Target sequence, from a bacterial 2-dehydro-3-deoxy-phosphogluconate aldolase: MTISPKAASLRAREICALAPIVPVLVVDDVTTARPLAEALIAGGLPSLEVTLRTPAAIEVIRVMSGVPDGHVGAGTLITPEDVRAAKEAGATFGASPGATDELLAACEAEDFPLLPGGRD

Starting design, an 89-residue minibinder: RKTYTISMKVPKDDAYEILEEIARLIVKKMREKEIESEYIGRRHINDPDKTFLEMLLLLFLEFRIVRLEIELPPPSEDEVILTVEFEED

Backbone model:
Amino acid sequence: MTISPKAASLRAREICALAPIVPVLVVDDVTTARPLAEALIAGGLPSLEVTLRTPAAIEVIRVMSGVPDGHVGAGTLITPEDVRAAKEAGATFGASPGATDELLAACEAEDFPLLPGGRD
Amino acid sequence: RKTYTISMKVPKDDAYEILEEIARLIVKKMREKEIESEYIGRRHINDPDKTFLEMLLLLFLEFRIVRLEIELPPPSEDEVILTVEFEED
Repeated sequence: MTISPKAASLRAREICALAPIVPVLVVDDVTTARPLAEALIAGGLPSLEVTLRTPAAIEVIRVMSGVPDGHVGAGTLITPEDVRAAKEAGATFGASPGATDELLAACEAEDFPLLPGGRD
Repeated sequence: RKTYTISMKVPKDDAYEILEEIARLIVKKMREKEIESEYIGRRHINDPDKTFLEMLLLLFLEFRIVRLEIELPPPSEDEVILTVEFEED
């Protein structure tokens, strides 16, 4: 076994992380959460951003966090409570249209990465 | 810099297969950016059954995809909205 296969795997992850489209999901129907996540992961887009703008969003995040090989995050974070709710539901990253100092502090306190982008 | 947006409505029954296929095309285009854009467009433009995919590929030839949004409506509605935003290189 050589280091080359492991180095190639790391490079592929970096390329995916550097150049990915992270689909922005507006989901009003929790029953679609699992098949939606499975389809996107199977197609090669494993990072999924669920916007918090629908009443179903937190439960959608919870369902998607249980789908193997996917990474679900929360979009449209505005308040510290949004961060706590998303993290508790299983989200591992977030996005915000305009991060306040309060939101940034909450993300730091929760060790919750806030990525550039998201719907503005 | 100019941006362009395409939206389509897809019946829920067909949505997951179509979304998986669109994801594969996006990934292929983004990973193969050293491949000539004409190669991808020529292969898909000649398929008359894939009008949305045909439009997407034409835009991939000249534009960079910057956003993919998927809207799944409440249970009382049966169509998924797929929106792709492109930006001129």

The site comprised a target strand from Val24 to Val27, a neighboring helical face including Pro35, Leu36, Ala39 and Gly43, and the adjoining loops. The binder's second strand paired with the target strand, while its first helix lay across the helical face. All structures and binding outcomes described here came from computation, not measurement. Each step changed one residue of the template, the best design up to that point.

The first step changed binder Leu72, in the second strand, to Val. The leucine made backbone hydrogen bonds to target Val26 and Asp28 and rested against Val27, Thr32 and Leu36. Binding was evaluated for this change, which was predicted to help. Valine kept all of these contacts except Leu36. Its β-branched side chain favors strands and may have fitted the pairing better. This variant became the template.

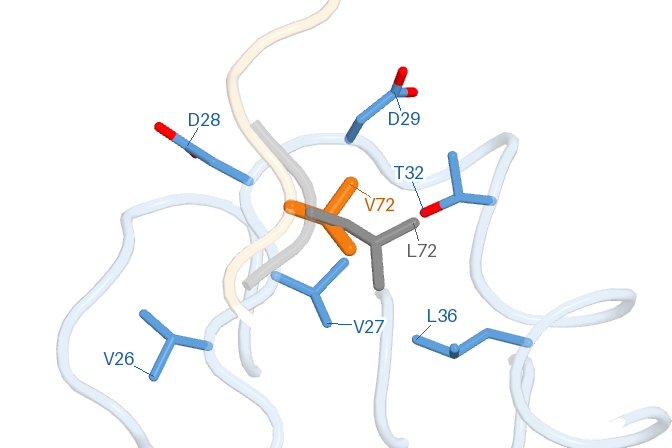
Leu72 to Val near target Val26, Val27, Asp28, Thr32 and Leu36, with the old side chain gray, the new one orange and target residues blue. In every panel, a dashed line is a polar contact in that particular model; only those that persist from model to model count as bonds in the text.

Binder Ile70, in the same strand, was then changed to Val. It was hydrogen-bonded through its backbone to target Val24 and Val26 and touched Leu25. With valine introduced, the modelled binding became neither tighter nor weaker. The same contacts persisted, so the extra methyl group seemed dispensable. The template kept isoleucine.

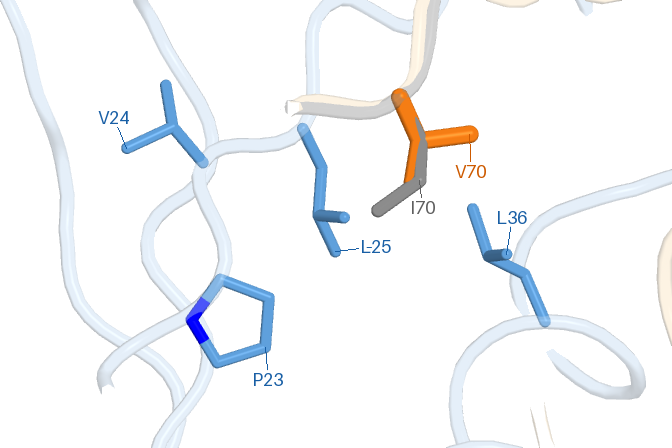
Ile70 to Val beside target Val24 and Leu25.

In the first helix, binder Arg24 was changed to Lys. The arginine hydrogen-bonded to the backbone of target Ala42, and met Gly43 through both packing and a backbone hydrogen bond. The computed verdict was essentially unchanged binding. Lysine lost the Ala42 bond but preserved the Gly43 contacts, suggesting that the lost bond contributed little. Arginine stayed.

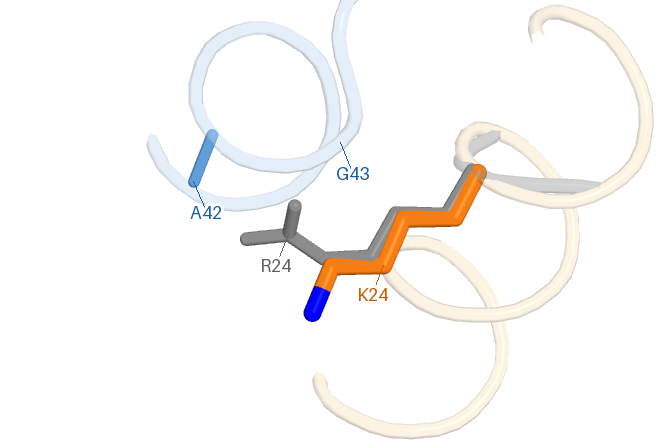
Arg24 to Lys near target Ala42 and Gly43, with the old binder laid onto the new pose.

The same binder residue, Arg24, was next changed to Glu, reversing the charge beside target Ala42 and Gly43. In this variant, the predicted hold on the target was about the same. Glutamate, like lysine, retained only the Gly43 contacts, which evidently did not depend on charge. The template was left as it was.

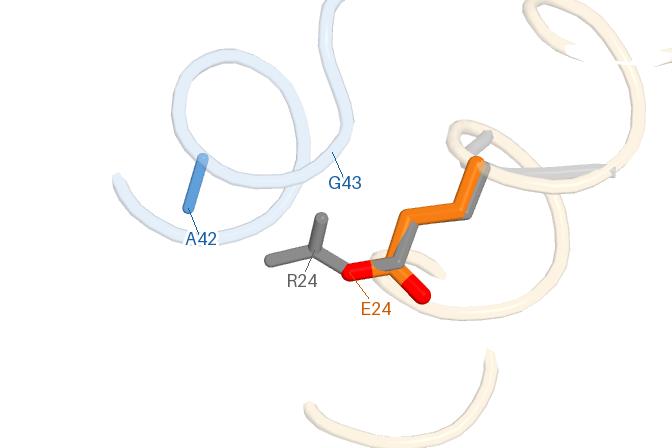
Arg24 to Glu near target Ala42 and Gly43.

Binder Val10, in the first strand, had no persistent contact with the target and was changed to Thr. Evaluation predicted that this helped binding. Threonine made no lasting contact either. Elsewhere, binder Val27 gained target Pro20 and binder Ile70 gained target Leu40, while binder Leu19 and Ile26 lost contacts. The effect was presumably indirect, and these exchanges did not clearly explain it. Thr10 joined Val72 in the template.

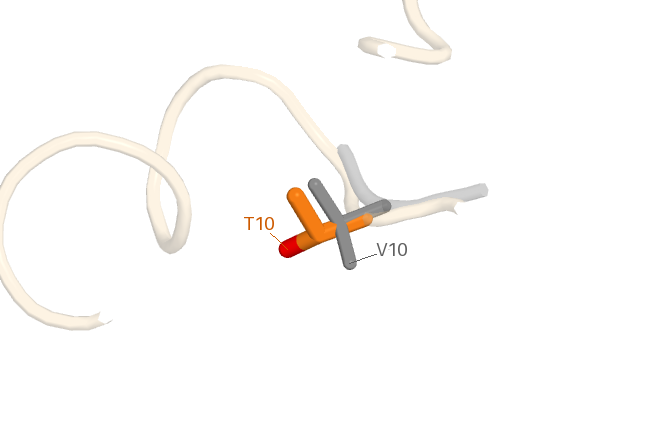
Val10 to Thr, with no target residue close enough to be drawn.

The next step changed binder Ala23, which faced target Gly43 and Leu45 from the first helix, to Tyr. Once tyrosine was introduced, the design was predicted to be a far weaker binder. The new residue found no stable contact, the binder shifted, and its Tyr16 left target Pro35 and Leu36. The ring was probably too large for the space where the helix approached Gly43. The change was discarded.

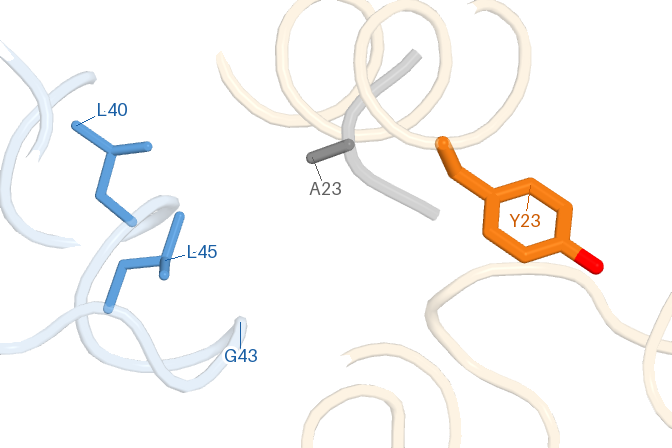
Ala23 to Tyr near target Leu40, Gly43 and Leu45.

Earlier in that helix, binder Tyr16 lay against target Pro35 and Leu36 and was changed to Phe. The verdict was no appreciable change in predicted binding. Phenylalanine covered the same residues and also touched Thr32, implying that this nonpolar patch had no need of the hydroxyl. The template retained tyrosine.

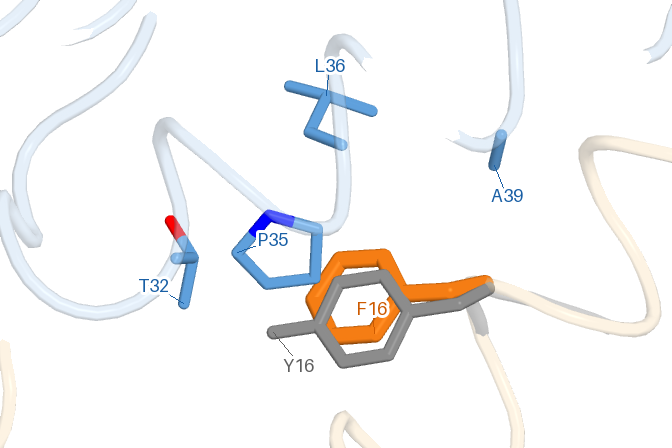
Tyr16 to Phe beside target Thr32, Pro35 and Leu36.

Binder Val66, in the second strand, only grazed target Ile21 and was changed to Thr. The variant's modelled hold on the target was much as before. Threonine has a similar shape and made the same marginal contact, so the added polarity apparently mattered little. It was not adopted.

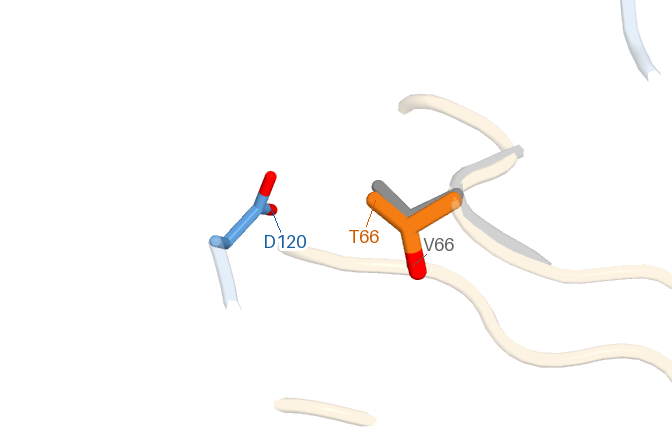
Val66 to Thr, shown with target Asp120.

Binder Glu71, which rested on target Val26 from the paired strand, was changed to Arg. When binding was computed, the change neither helped nor hurt. Arginine kept the Val26 contact and added a salt bridge to target Asp28. Exposed ion pairs often gain little over their interactions with water, which may explain the result. Glutamate remained.

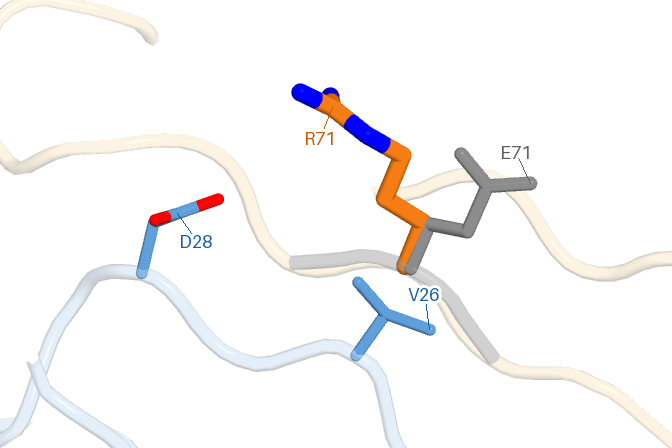
Glu71 to Arg beside target Val26 and Asp28.

In the loop after that strand, binder Pro75 lay against target Asp29 and was changed to Asp. With this change, the predicted binding became far weaker. The packing gave way to two negative charges in close proximity, and binder Val27 and Met30 lost their respective contacts with target Pro20 and Ile21. Repulsion was a likely cause, perhaps compounded by the loss of proline's rigidity. Proline was kept.

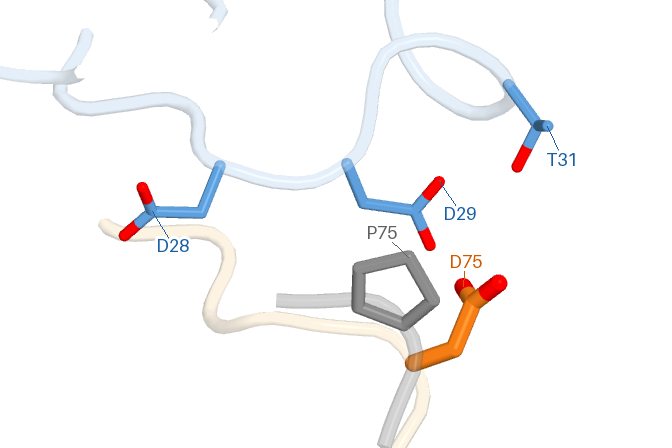
Pro75 to Asp near target Asp28, Asp29 and Thr31.

Binder Glu87, in the third strand and without a regular target partner, was changed to Met. The computed verdict was about equal binding. Methionine also found no partner, consistent with a position outside the interface, although binder Val27 lost target Pro20. The change was not carried forward.

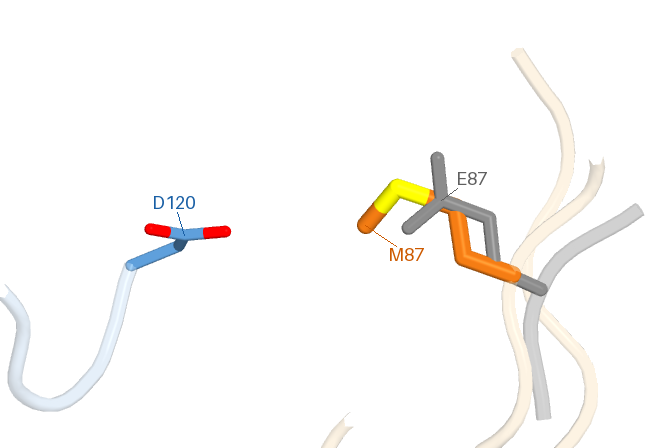
Glu87 to Met, shown with target Asp120.

Binder Glu71, the neighbor of target Val26, was then changed to Ala. In the alanine variant, the expected hold on the target was essentially unaltered. The short side chain scarcely reached Val26. Together with the arginine result, this suggested that neither length nor charge mattered much here. The template again kept glutamate.

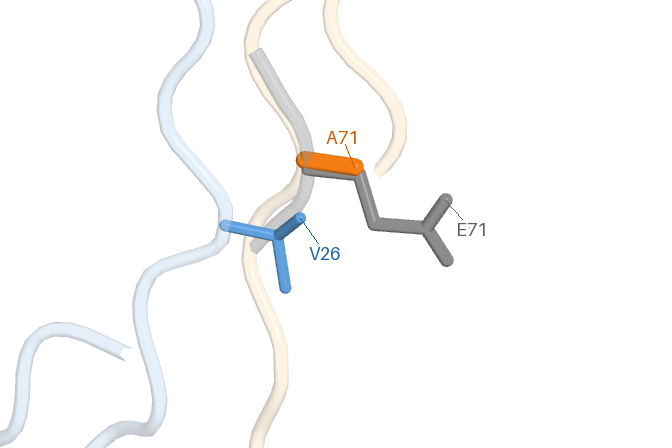
Glu71 to Ala beside target Val26.

Binder Lys12, at the start of the first helix, was changed to His. The lysine formed a salt bridge with target Asp29 and packed against both that residue and Thr32. Evaluation indicated that the change hurt predicted binding. Histidine made no lasting contact, and binder Pro75 also lost Asp29. Being shorter and mostly uncharged, histidine probably could not replace the lysine's pairing with the carboxylate. Lysine stayed.

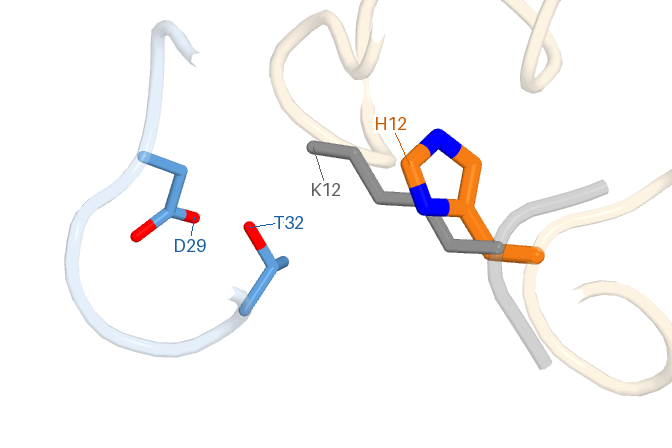
Lys12 to His near target Asp29 and Thr32.

Binder Ala23, seated against target Gly43 and Leu45, was next changed to Asn. Once asparagine was introduced, the design became a weaker binder in the model. Asparagine kept both contacts, touched target Leu40 and hydrogen-bonded to its backbone, while binder Val27 lost target Pro20. As with tyrosine, crowding was a plausible cause, and the new bond may not have repaid the burial of a polar amide. Alanine was retained.

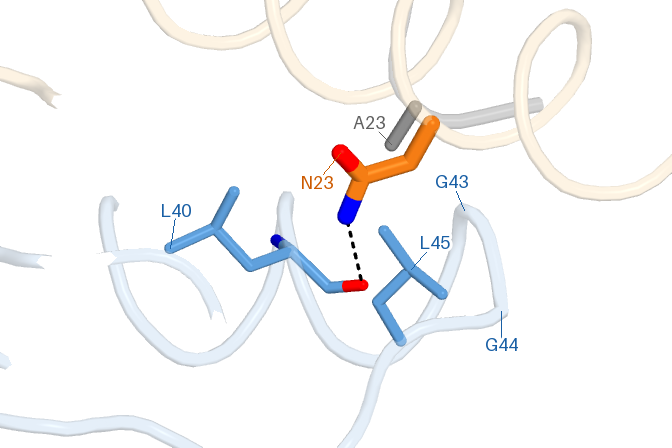
Ala23 to Asn among target Leu40, Gly43, Gly44 and Leu45.

Binder Ile45, a loop residue with no sustained target contact, was changed to Val. The verdict was unchanged predicted binding. Valine likewise stayed clear of the target, as suited a conservative change away from the site. The template was unaltered.

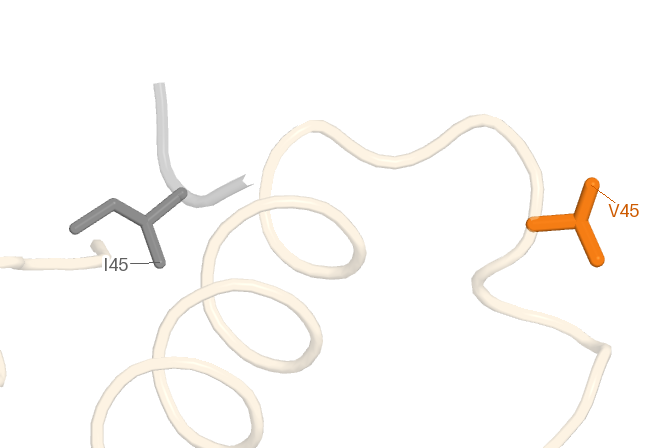
Ile45 to Val, with the old binder laid onto the new pose and no target residue close enough to be drawn.

Binder Glu20, which lay on target Ala39 and Ala42 from the first helix, was changed to Gln. This variant's computed hold on the target was about the same. Glutamine preserved both contacts, suggesting that charge was unimportant against the alanines, although binder Arg24 lost its bond to target Ala42. Glutamate was kept.

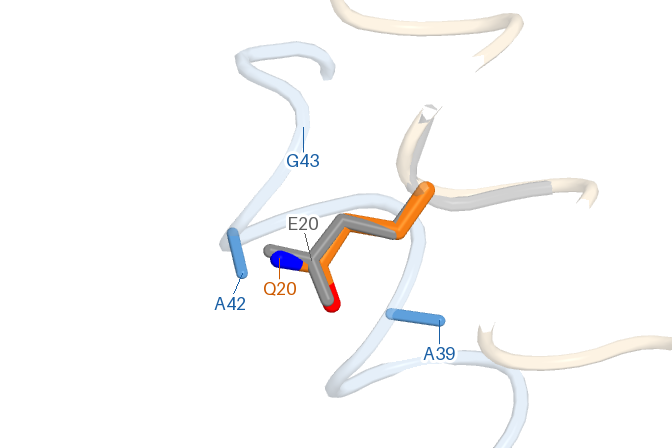
Glu20 to Gln beside target Ala39 and Ala42.

Binder Ile65, in the second strand, touched target Ile21 and was changed to Trp. On evaluation, the change was predicted to hurt binding. Tryptophan made no stable contact, binder Val27 lost target Pro20, and binder Ile70 lost target Leu40. Binder Arg67 moved away from the like-charged target Arg53, without net benefit. The bulky ring probably could not take isoleucine's place, and it was rejected.

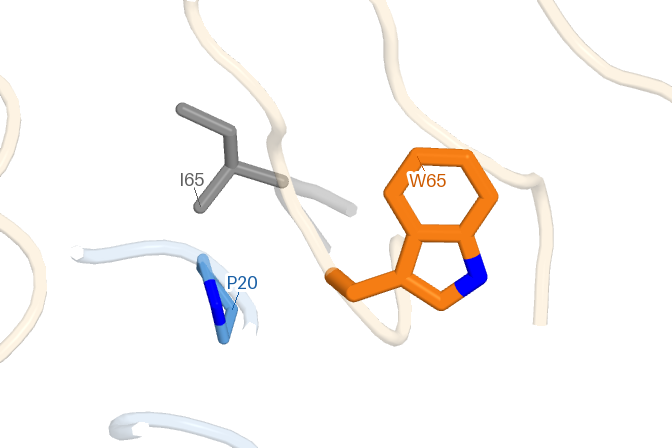
Ile65 to Trp near target Pro20, with the old binder laid onto the new pose.

The best design therefore carried Leu72 to Val and Val10 to Thr. It was predicted to bind far better than the starting design, with a confidently modelled interface.

Final sequence: RKTYTISMKTPKDDAYEILEEIARLIVKKMREKEIESEYIGRRHINDPDKTFLEMLLLLFLEFRIVRLEIEVPPPSEDEVILTVEFEED

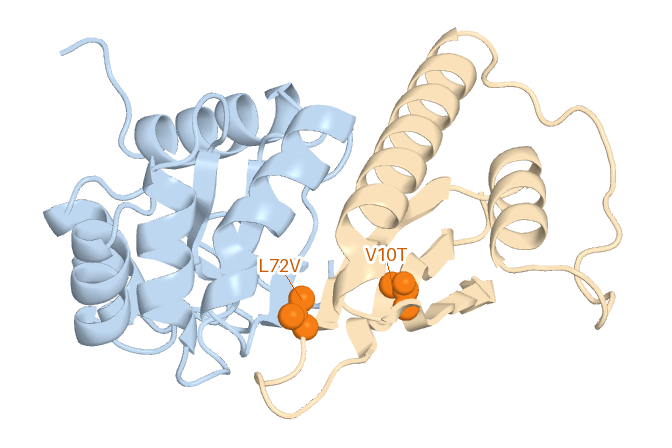
The whole final complex, with the target pale blue, the binder pale orange and the side chains that differ from the start as orange spheres.

The predictions favored a binder that paired its backbone with target Val24, Val26 and Asp28 through positions 68, 70 and 72, with aliphatic side chains: valine over leucine at 72, and isoleucine or valine at 70. Along the binder helix, they favored small alanine at 23 against target Gly43 and Leu45, and accepted either aromatic residue tried at 16 over target Pro35 and Leu36. Target Asp29 was best served by binder Lys12 and Pro75, and target Ile21 by binder Ile65. Threonine was preferred at binder position 10, for no clear structural reason, while positions 20, 24, 45, 66, 71 and 87 tolerated the changes tried. The features to avoid, by these predictions, were a larger residue at 23, a bulky ring at 65, loss of the positive charge at 12, and an acidic residue at 75.